# An antibody Fv against a Myxococcales Rieske domain

The target was a Rieske domain-containing protein from a Myxococcales bacterium, possibly a single domain of a longer chain. The binding site consisted mostly of loops, with exposed hydrophobic side chains set among charged ones.

Target sequence: MAYERVANLNDIPHGRGLCVEIGPVEVGLFRVGGEVYAMENRCPHGDAQLSEGDLAGCVIVCSAHGWDFDVTTGFKPGDPDGFPIPCFAVRIDGDDVSVDVDDVINMRRRR

Starting Fv, VH and VL: VH: EVQLVESGGGLVQPGGSLRLSCAASGFTFDDYWMHWVRQAPGKGLEWVGLIVAVNGGTIYDPKFQDRATISADNSKNTAYLQMNSLRAEDTAVYYCARELGRVLLYWGQGTLVTVSS VL: DIQMTQSPSSLSASVGDRVTITCRASRDIGKLLNWYQQKPGKAPKVLIYYASRLAEGVPSRFSGSGSGTDYTLTISSLQPEDFATYYCLQNFDISPTFGQGTKVEIK

Here is the predicted structure of the unmutated complex.
Amino acid sequence: MAYERVANLNDIPHGRGLCVEIGPVEVGLFRVGGEVYAMENRCPHGDAQLSEGDLAGCVIVCSAHGWDFDVTTGFKPGDPDGFPIPCFAVRIDGDDVSVDVDDVINMRRRR
Amino acid sequence: EVQLVESGGGLVQPGGSLRLSCAASGFTFDDYWMHWVRQAPGKGLEWVGLIVAVNGGTIYDPKFQDRATISADNSKNTAYLQMNSLRAEDTAVYYCARELGRVLLYWGQGTLVTVSS
Amino acid sequence: DIQMTQSPSSLSASVGDRVTITCRASRDIGKLLNWYQQKPGKAPKVLIYYASRLAEGVPSRFSGSGSGTDYTLTISSLQPEDFATYYCLQNFDISPTFGQGTKVEIK
Repeated sequence: MAYERVANLNDIPHGRGLCVEIGPVEVGLFRVGGEVYAMENRCPHGDAQLSEGDLAGCVIVCSAHGWDFDVTTGFKPGDPDGFPIPCFAVRIDGDDVSVDVDDVINMRRRR
Repeated sequence: EVQLVESGGGLVQPGGSLRLSCAASGFTFDDYWMHWVRQAPGKGLEWVGLIVAVNGGTIYDPKFQDRATISADNSKNTAYLQMNSLRAEDTAVYYCARELGRVLLYWGQGTLVTVSS
Repeated sequence: DIQMTQSPSSLSASVGDRVTITCRASRDIGKLLNWYQQKPGKAPKVLIYYASRLAEGVPSRFSGSGSGTDYTLTISSLQPEDFATYYCLQNFDISPTFGQGTKVEIK
């Protein structure tokens, strides 16, 4: 498992996300409070980038179809039996944001 | 290192059933989506379905919906494909694959199923 | 269900040739297309994802292009190790679909 530095913390917008590419994965980076969360940036039902949606608290709302996902867990709010969007481990060192796309952490954050 | 090992292939008669296994190692099994893909001899790749290991959710290609069941035993890091009502055209190598970014990045070696009278 | 039509189904080529393989989707798939290489008796290996991004370790003689419904894999100068079967895969839907494959054979 290897972290890859992908962004400056200050480049991650508030109220939406930042799309970065790590190998085969489009990753959305989302600021919630003092933390950064990383998840796969594609809405499951199409070509919409989740990072271009509206982030309210920990919930990102897809701009194309209005679907919502909790960026800390990858699940739709209130739907634990749904198909979670993969979430990835994040490390912040100063202003450097790093992600390990080989460390999918969905259930860890819910527990 | 990510490894996937399929097993459970072999010779079966038409109308029969079988259960294929995909034993996984080198990653946290619960966190990933696992796919089954098959390939008839001399033919192309055909997607069968997927399972979301954390909650057991499944999606199938419609042509397999009525006779394939994908499951997982997370305590054994293993995905399964149960196939029923087998026909000669189900003869194929069956692969499991782990996705990353909706790319089938890691594949097993495959297990051969032969359906013959 | 998204149909992927791949052409040609086979071709013969010599080392050093430029090889072009096409894939057509039955609908716009937004560049959500992967290319795989498969050698006999082996599992497929991803070459290109998101229509044009080379996978790690893939030689630069491989390139992908396209948008909408029409996509192309190009091998700029064919090498002995490139004789294989190539598949496109759409991942626009959660249920992906493969093309029929293109076998590249030694002339």

All structures were modelled, and every effect on binding was judged from those models without measurement. Numbering is sequential along each chain, and binder residues are labelled VH or VL. Each variant was made from, and compared with, the best design so far, called the reference.

## CDR-H1, CDR-H2 and the VL contacts

The first variant put phenylalanine in place of VH Trp33, which had packed against target Phe83. Under this mutation, predicted affinity went up, and the variant became the reference. The new ring rested on target Pro84, while VL Tyr49 lost a hydrogen bond to the backbone of target Gly23. The smaller aromatic may have fitted this hydrophobic patch more comfortably.

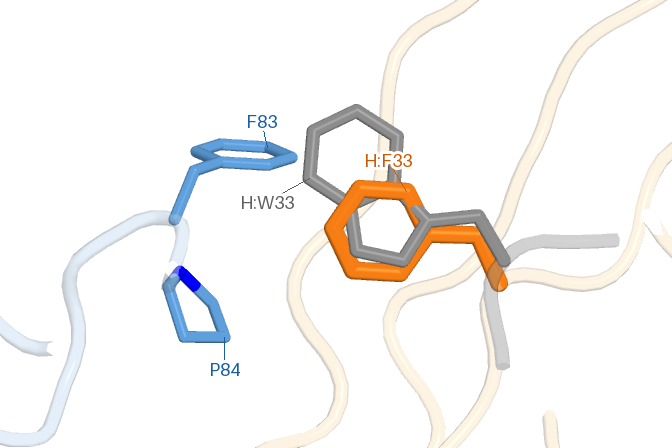
Phenylalanine in place of VH Trp33 near target Phe83 and Pro84, with the old side chain gray, the new one orange and target residues blue. In every panel, a dashed line is a polar contact in that particular model; a bond that most other predictions lack is treated as absent in the text.

Next came glutamate in place of VH Tyr32 and arginine in place of VH Asn55. The tyrosine had touched target Val104 and hydrogen-bonded to the backbone of target Asp102; the asparagine had bonded to the target backbone at Pro80, Asp81 and Gly82. This variant was a far worse predicted binder than the reference, and no reliable complex emerged. Glutamate would bring a like charge toward Asp102, and arginine may be too long for the backbone bonds, but neither could be blamed alone.

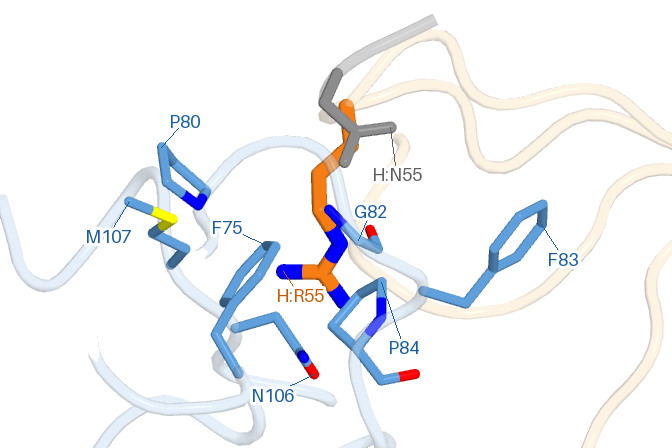
Arginine in place of VH Asn55, overlaid on the reference pose near target Pro80, Gly82 and Phe83.

Leucine was tried in place of VL Phe92, whose ring lay against target Gly46 and Asp47. Set against the reference, the variant was modelled as a roughly equivalent binder and was not kept. Leucine retained only the Gly46 contact, suggesting that the ring's extra reach contributed little.

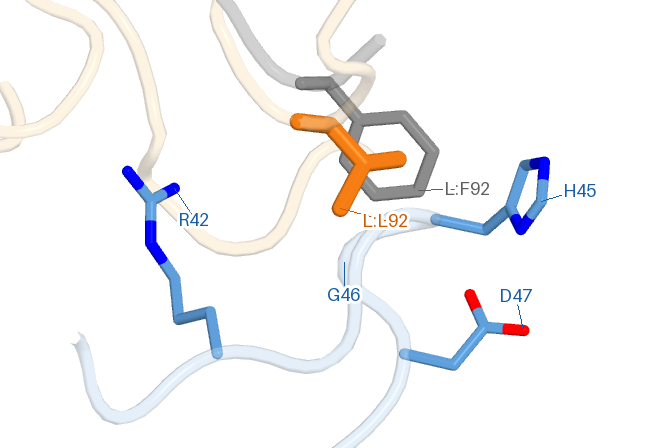
Leucine in place of VL Phe92, beside target Gly46 and Asp47.

Another variant had leucine in place of VH Ile59, a neighbour of target Phe83. The substitution was about neutral for predicted affinity, so isoleucine stayed. Leucine still met Phe83, and VL Asn91 gained a backbone hydrogen bond to target Arg42. Either branching pattern seemed able to cover the ring.

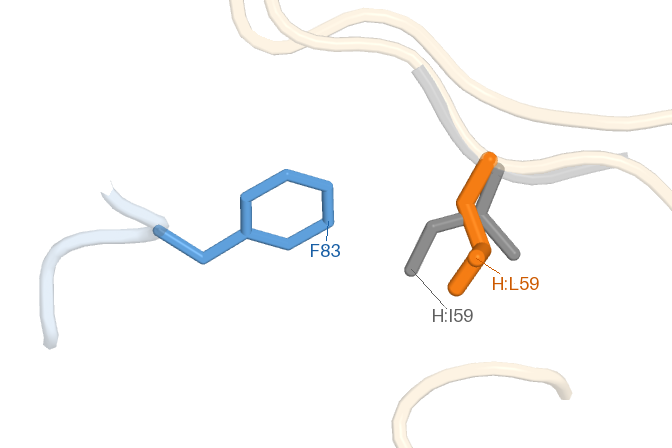
Leucine in place of VH Ile59, beside target Phe83.

Leucine in place of VH Val52 was paired with isoleucine in place of VL Leu32. The old residues had leaned on target Phe83 and Pro84, and on target Arg42, respectively. For the modelled complex, this was a strongly affinity-reducing change, leaving the binding mode uncertain. Both mutations preserved hydrophobicity, so added length or altered branching may have spoiled a close fit.

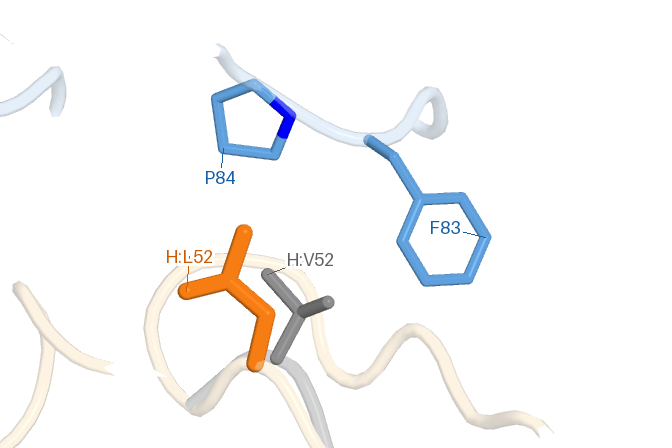
Leucine in place of VH Val52, overlaid on the reference pose near target Phe83 and Pro84.

## CDR-H3 and the target's Pro24 and Val25

One variant combined leucine in place of VH Val54, which touched target Met107, with phenylalanine in place of VH Gly101, which only grazed target Pro24, Val25 and Glu40. Benchmarked against the reference, it ranked far lower for predicted binding and could not be placed with confidence. A ring might not fit the space left by glycine, although the longer leucine could also have contributed.

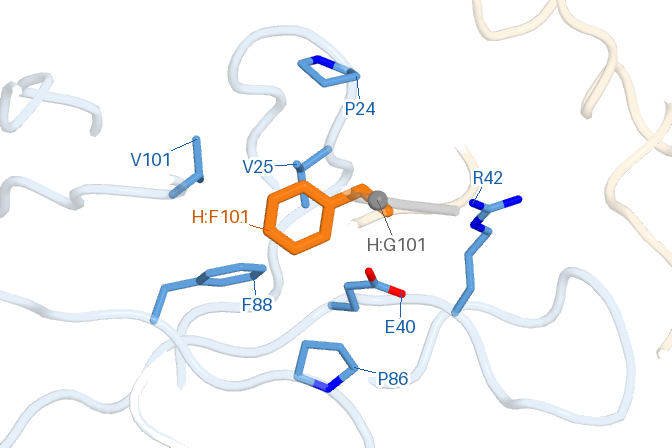
Phenylalanine in place of VH Gly101, overlaid on the reference pose near target Pro24, Val25 and Glu40.

Tyrosine in place of VH Leu100 came with leucine in place of VL Ile29. The VH leucine had covered target Pro24 and Val25, whereas the VL isoleucine had no consistent target contact. Computed affinity rose, and both mutations entered the reference. Tyrosine kept the hydrophobic contacts and reached target Asp102, packing against it and forming a hydrogen bond, while VH Tyr32 lost its bond to that residue's backbone. VL Leu29 still made no regular contact. Tyrosine therefore seemed the likelier contributor, though it was not tested separately.

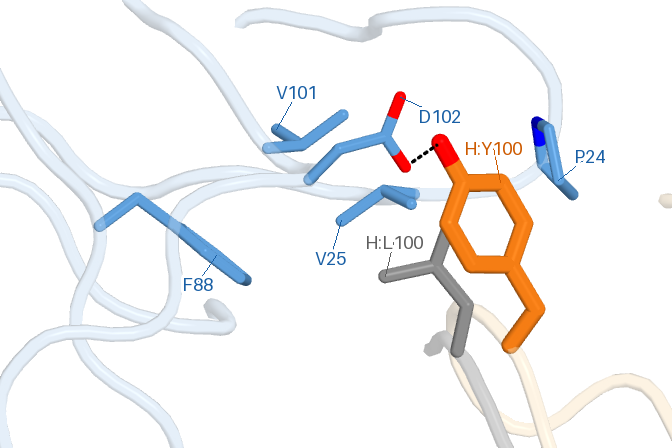
Tyrosine in place of VH Leu100, with target Pro24, Val25 and Asp102.

## The Val104 region of the target and neighbouring contacts

Phenylalanine in place of VH Tyr32 was combined with glutamate in place of VL Arg53. The tyrosine had rested on target Val104, and the arginine had formed a salt bridge with target Glu21. The variant was expected to be a worse binder than the reference and was dropped. Neither new residue held a lasting contact. Reversing the charge beside an acidic residue plausibly hurt, as might the lost packing on Val104.

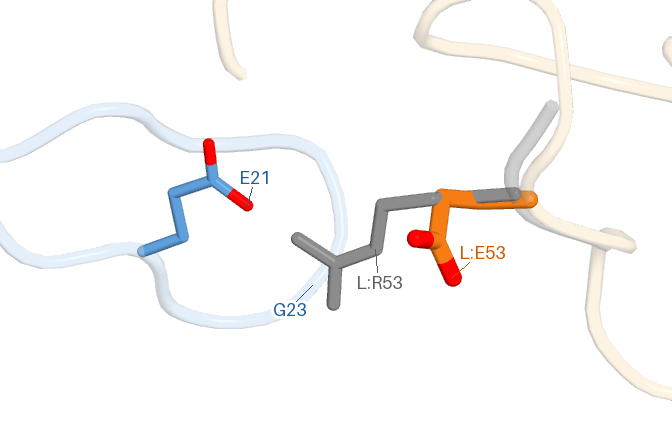
Glutamate in place of VL Arg53, near target Glu21 and Gly23.

Phenylalanine in place of VH Tyr32 was then tested alone, removing just the hydroxyl from the ring on target Val104. Relative to the reference, this was a much weaker predicted binder, with no dependable pose. The position appeared to need tyrosine specifically, but the contacts did not explain why, since its bond to target Asp102 had already gone. Nor did they explain why the preceding pair had suffered less.

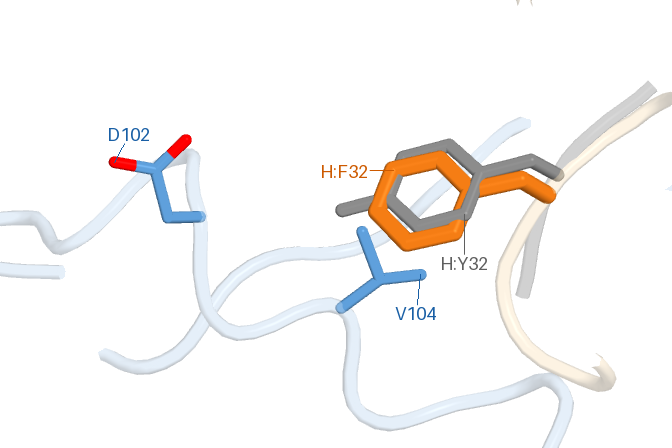
Phenylalanine in place of VH Tyr32, near target Asp102 and Val104.

The next variant carried phenylalanine in place of VH Tyr100 and tyrosine in place of VH Gly101. Tyr100 had contacted target Pro24, Val25 and Asp102, and the glycine had lightly brushed target Pro24, Val25 and Glu40. The substitutions sharply reduced predicted affinity, and the model found no convincing arrangement. Loss of the hydroxyl that bonded to Asp102, crowding at the glycine position, or both could have been responsible.

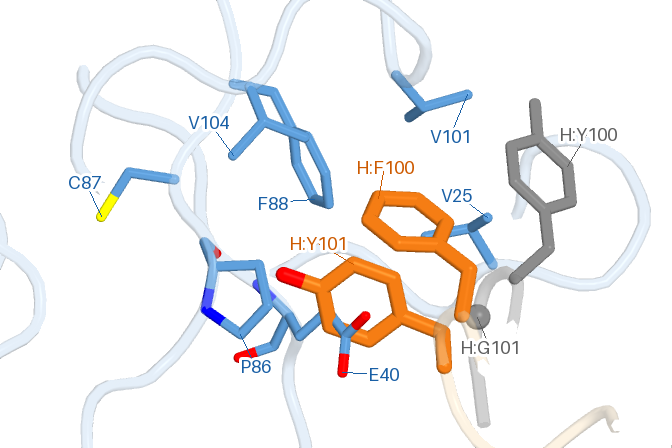
Phenylalanine in place of VH Tyr100 and tyrosine in place of VH Gly101, overlaid on the reference pose near target Val25, Glu40 and Pro86.

Proline was introduced in place of VH Asp30, which had made only glancing contact with target Met107 and Arg109. This was computed to be an affinity-enhancing change and was carried forward. Proline merely skimmed Met107, so direct contacts offered no explanation. Its ring may have restrained CDR-H1 in a useful shape.

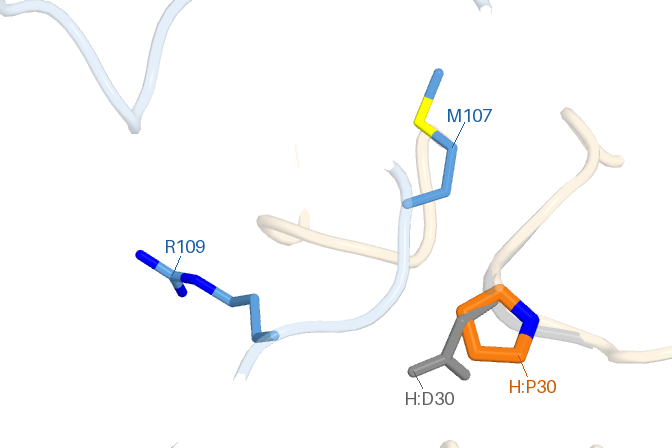
Proline in place of VH Asp30, near target Met107 and Arg109.

Isoleucine in place of VH Tyr32 was accompanied by methionine in place of VH Ile59. The original side chains had sat on target Val104 and Phe83, respectively. The variant ranked far below the reference for predicted binding, without a well-defined pose. Given the earlier results at these positions, losing the tyrosine was the stronger suspect, though methionine's effect remained unknown.

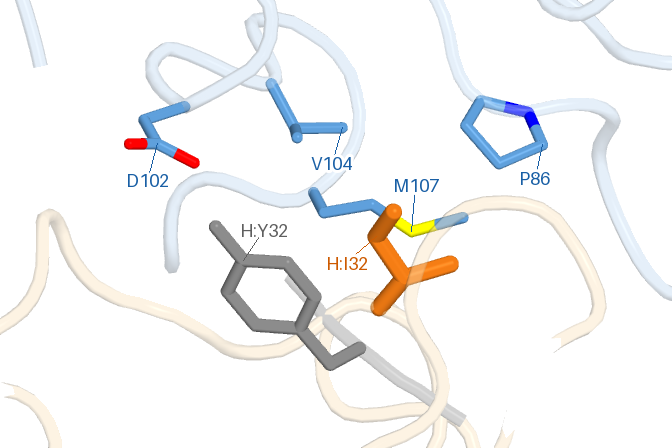
Isoleucine in place of VH Tyr32, near target Asp102 and Val104.

## CDR-H3 with CDR-L2 and CDR-H1

Lysine was tested in place of VH Tyr100, which lay across target Pro24 and Val25 and bonded to target Asp102. Under this mutation, predicted affinity fell steeply, and the complex could no longer be modelled reliably. Lysine could in principle pair with aspartate, but its flexible, charged chain was probably a poor cover for the hydrophobic surface that both leucine and tyrosine had occupied.

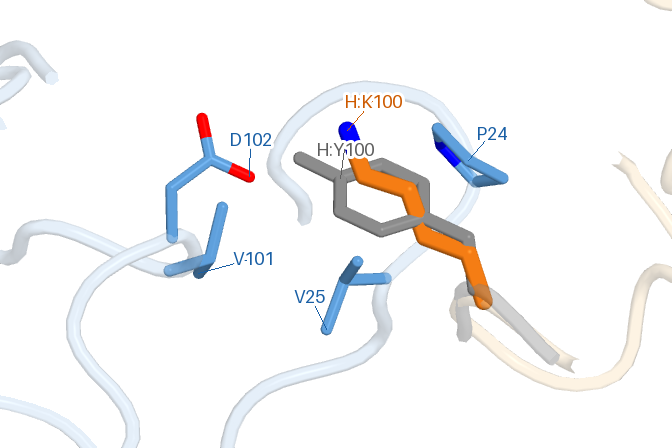
Lysine in place of VH Tyr100, overlaid on the reference pose near target Pro24, Val25 and Asp102.

Isoleucine in place of VH Tyr100 was joined by glutamate in place of VH Gly101. As before, the tyrosine had spanned target Pro24, Val25 and Asp102, with the glycine just reaching target Pro24, Val25 and Glu40. The result was a far poorer predicted binder than the reference, with no trustworthy pose. Isoleucine could not supply the hydrogen bond, and glutamate may have added both crowding and repulsion from Glu40.

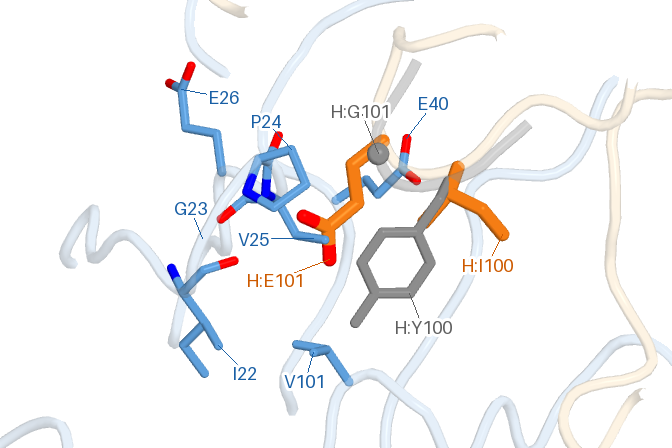
Isoleucine in place of VH Tyr100 and glutamate in place of VH Gly101, overlaid on the reference pose near target Pro24, Val25 and Glu40.

Asparagine in place of VH Val103 was paired with tryptophan in place of VL Tyr50. The old residues had scarcely reached target Pro24 and Glu21, respectively. Set against the reference, the variant was a stronger predicted binder, and it became the new reference. Both new residues hydrogen-bonded to the backbone of target Pro24, and the tryptophan also lay against target Glu26. VH Leu105 gained contact with target Pro24 and VH Phe33 regained target Pro84, although VH Glu99 sat close to the like-charged target Glu40. Turning marginal contacts into backbone hydrogen bonds probably helped, but the credit could not be divided.

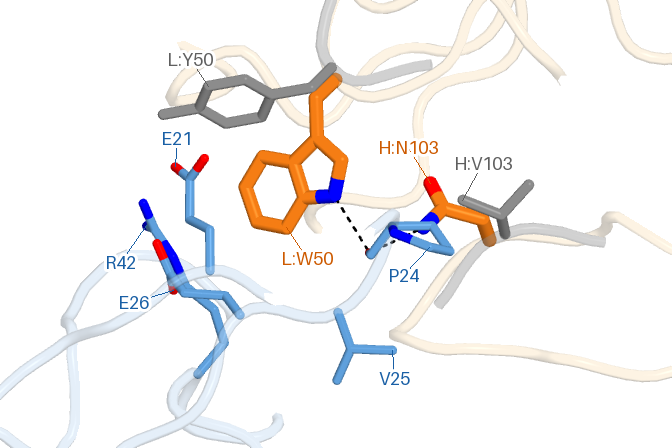
Asparagine in place of VH Val103 and tryptophan in place of VL Tyr50, with target Glu21, Pro24 and Glu26.

Valine in place of VH Asp31 was tried with tyrosine in place of VH Glu99. The aspartate had touched target Val104 and formed a salt bridge with target Arg108; the glutamate had faced target Glu40. The substitutions greatly reduced predicted affinity and were not retained. Tyrosine packed against Glu40 and hydrogen-bonded to it, but valine made no stable contact. VH Thr28 lost target Arg108, while VH Phe29 met target Asp103, Val104 and Met107. Losing the salt bridge and rearranging CDR-H1 may have outweighed any relief of repulsion, though tyrosine's bulk could also have been at fault.

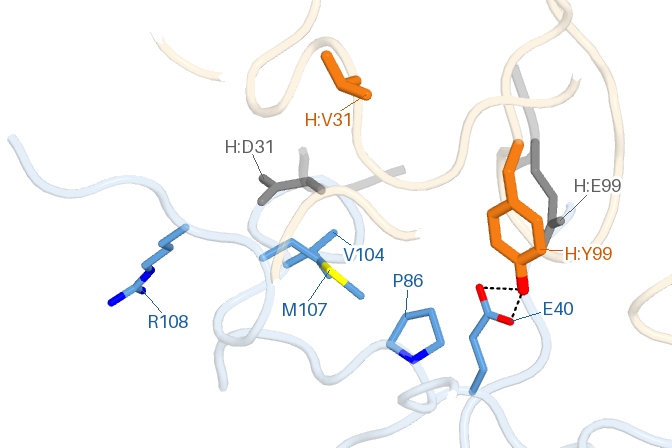
Valine in place of VH Asp31 and tyrosine in place of VH Glu99, with target Glu40, Val104 and Arg108.

## The interface as a whole

The best design carried Pro30, Phe33, Tyr100 and Asn103 in VH, and Leu29 and Trp50 in VL. It ranked far above the starting Fv for predicted binding, with a confidently modelled interface.

Final Fv: VH: EVQLVESGGGLVQPGGSLRLSCAASGFTFPDYFMHWVRQAPGKGLEWVGLIVAVNGGTIYDPKFQDRATISADNSKNTAYLQMNSLRAEDTAVYYCAREYGRNLLYWGQGTLVTVSS VL: DIQMTQSPSSLSASVGDRVTITCRASRDLGKLLNWYQQKPGKAPKVLIYWASRLAEGVPSRFSGSGSGTDYTLTISSLQPEDFATYYCLQNFDISPTFGQGTKVEIK

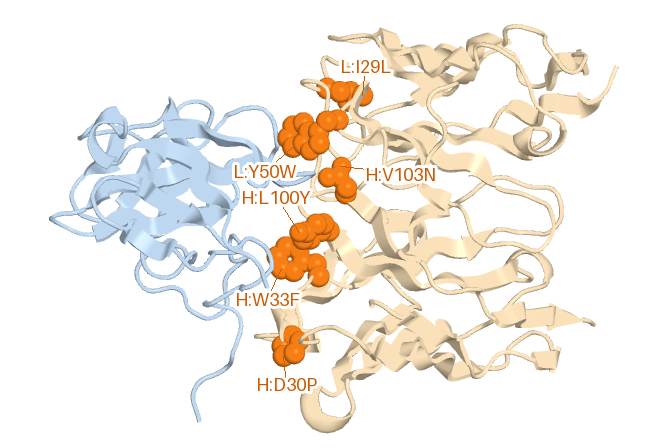
The final complex, with the target pale blue, the binder pale orange and side chains that differ from the start shown as orange spheres.

The predictions favored closely fitted hydrophobic side chains over the target's Phe83 and Pro84: phenylalanine at VH 33, valine at VH 52, and isoleucine or leucine at VH 59. Around target Pro24 they favored tyrosine at VH 100, which also reached target Asp102, and the hydrogen-bond donors VH Asn103 and VL Trp50. CDR-H1 did best with proline at 30 and tyrosine at 32, the latter on target Val104. VL 92 accepted either phenylalanine or leucine.

The preferred designs also kept VH Asn55 on the target's Pro80 to Gly82 backbone, VH Asp31 opposite target Arg108, and VL Arg53 opposite target Glu21, although these were only altered in paired mutations. The clearest changes to avoid were phenylalanine at VH 32 and lysine at VH 100. Every variant replacing VH Gly101 also fared far worse, always alongside another mutation, so the predictions favored leaving that position small.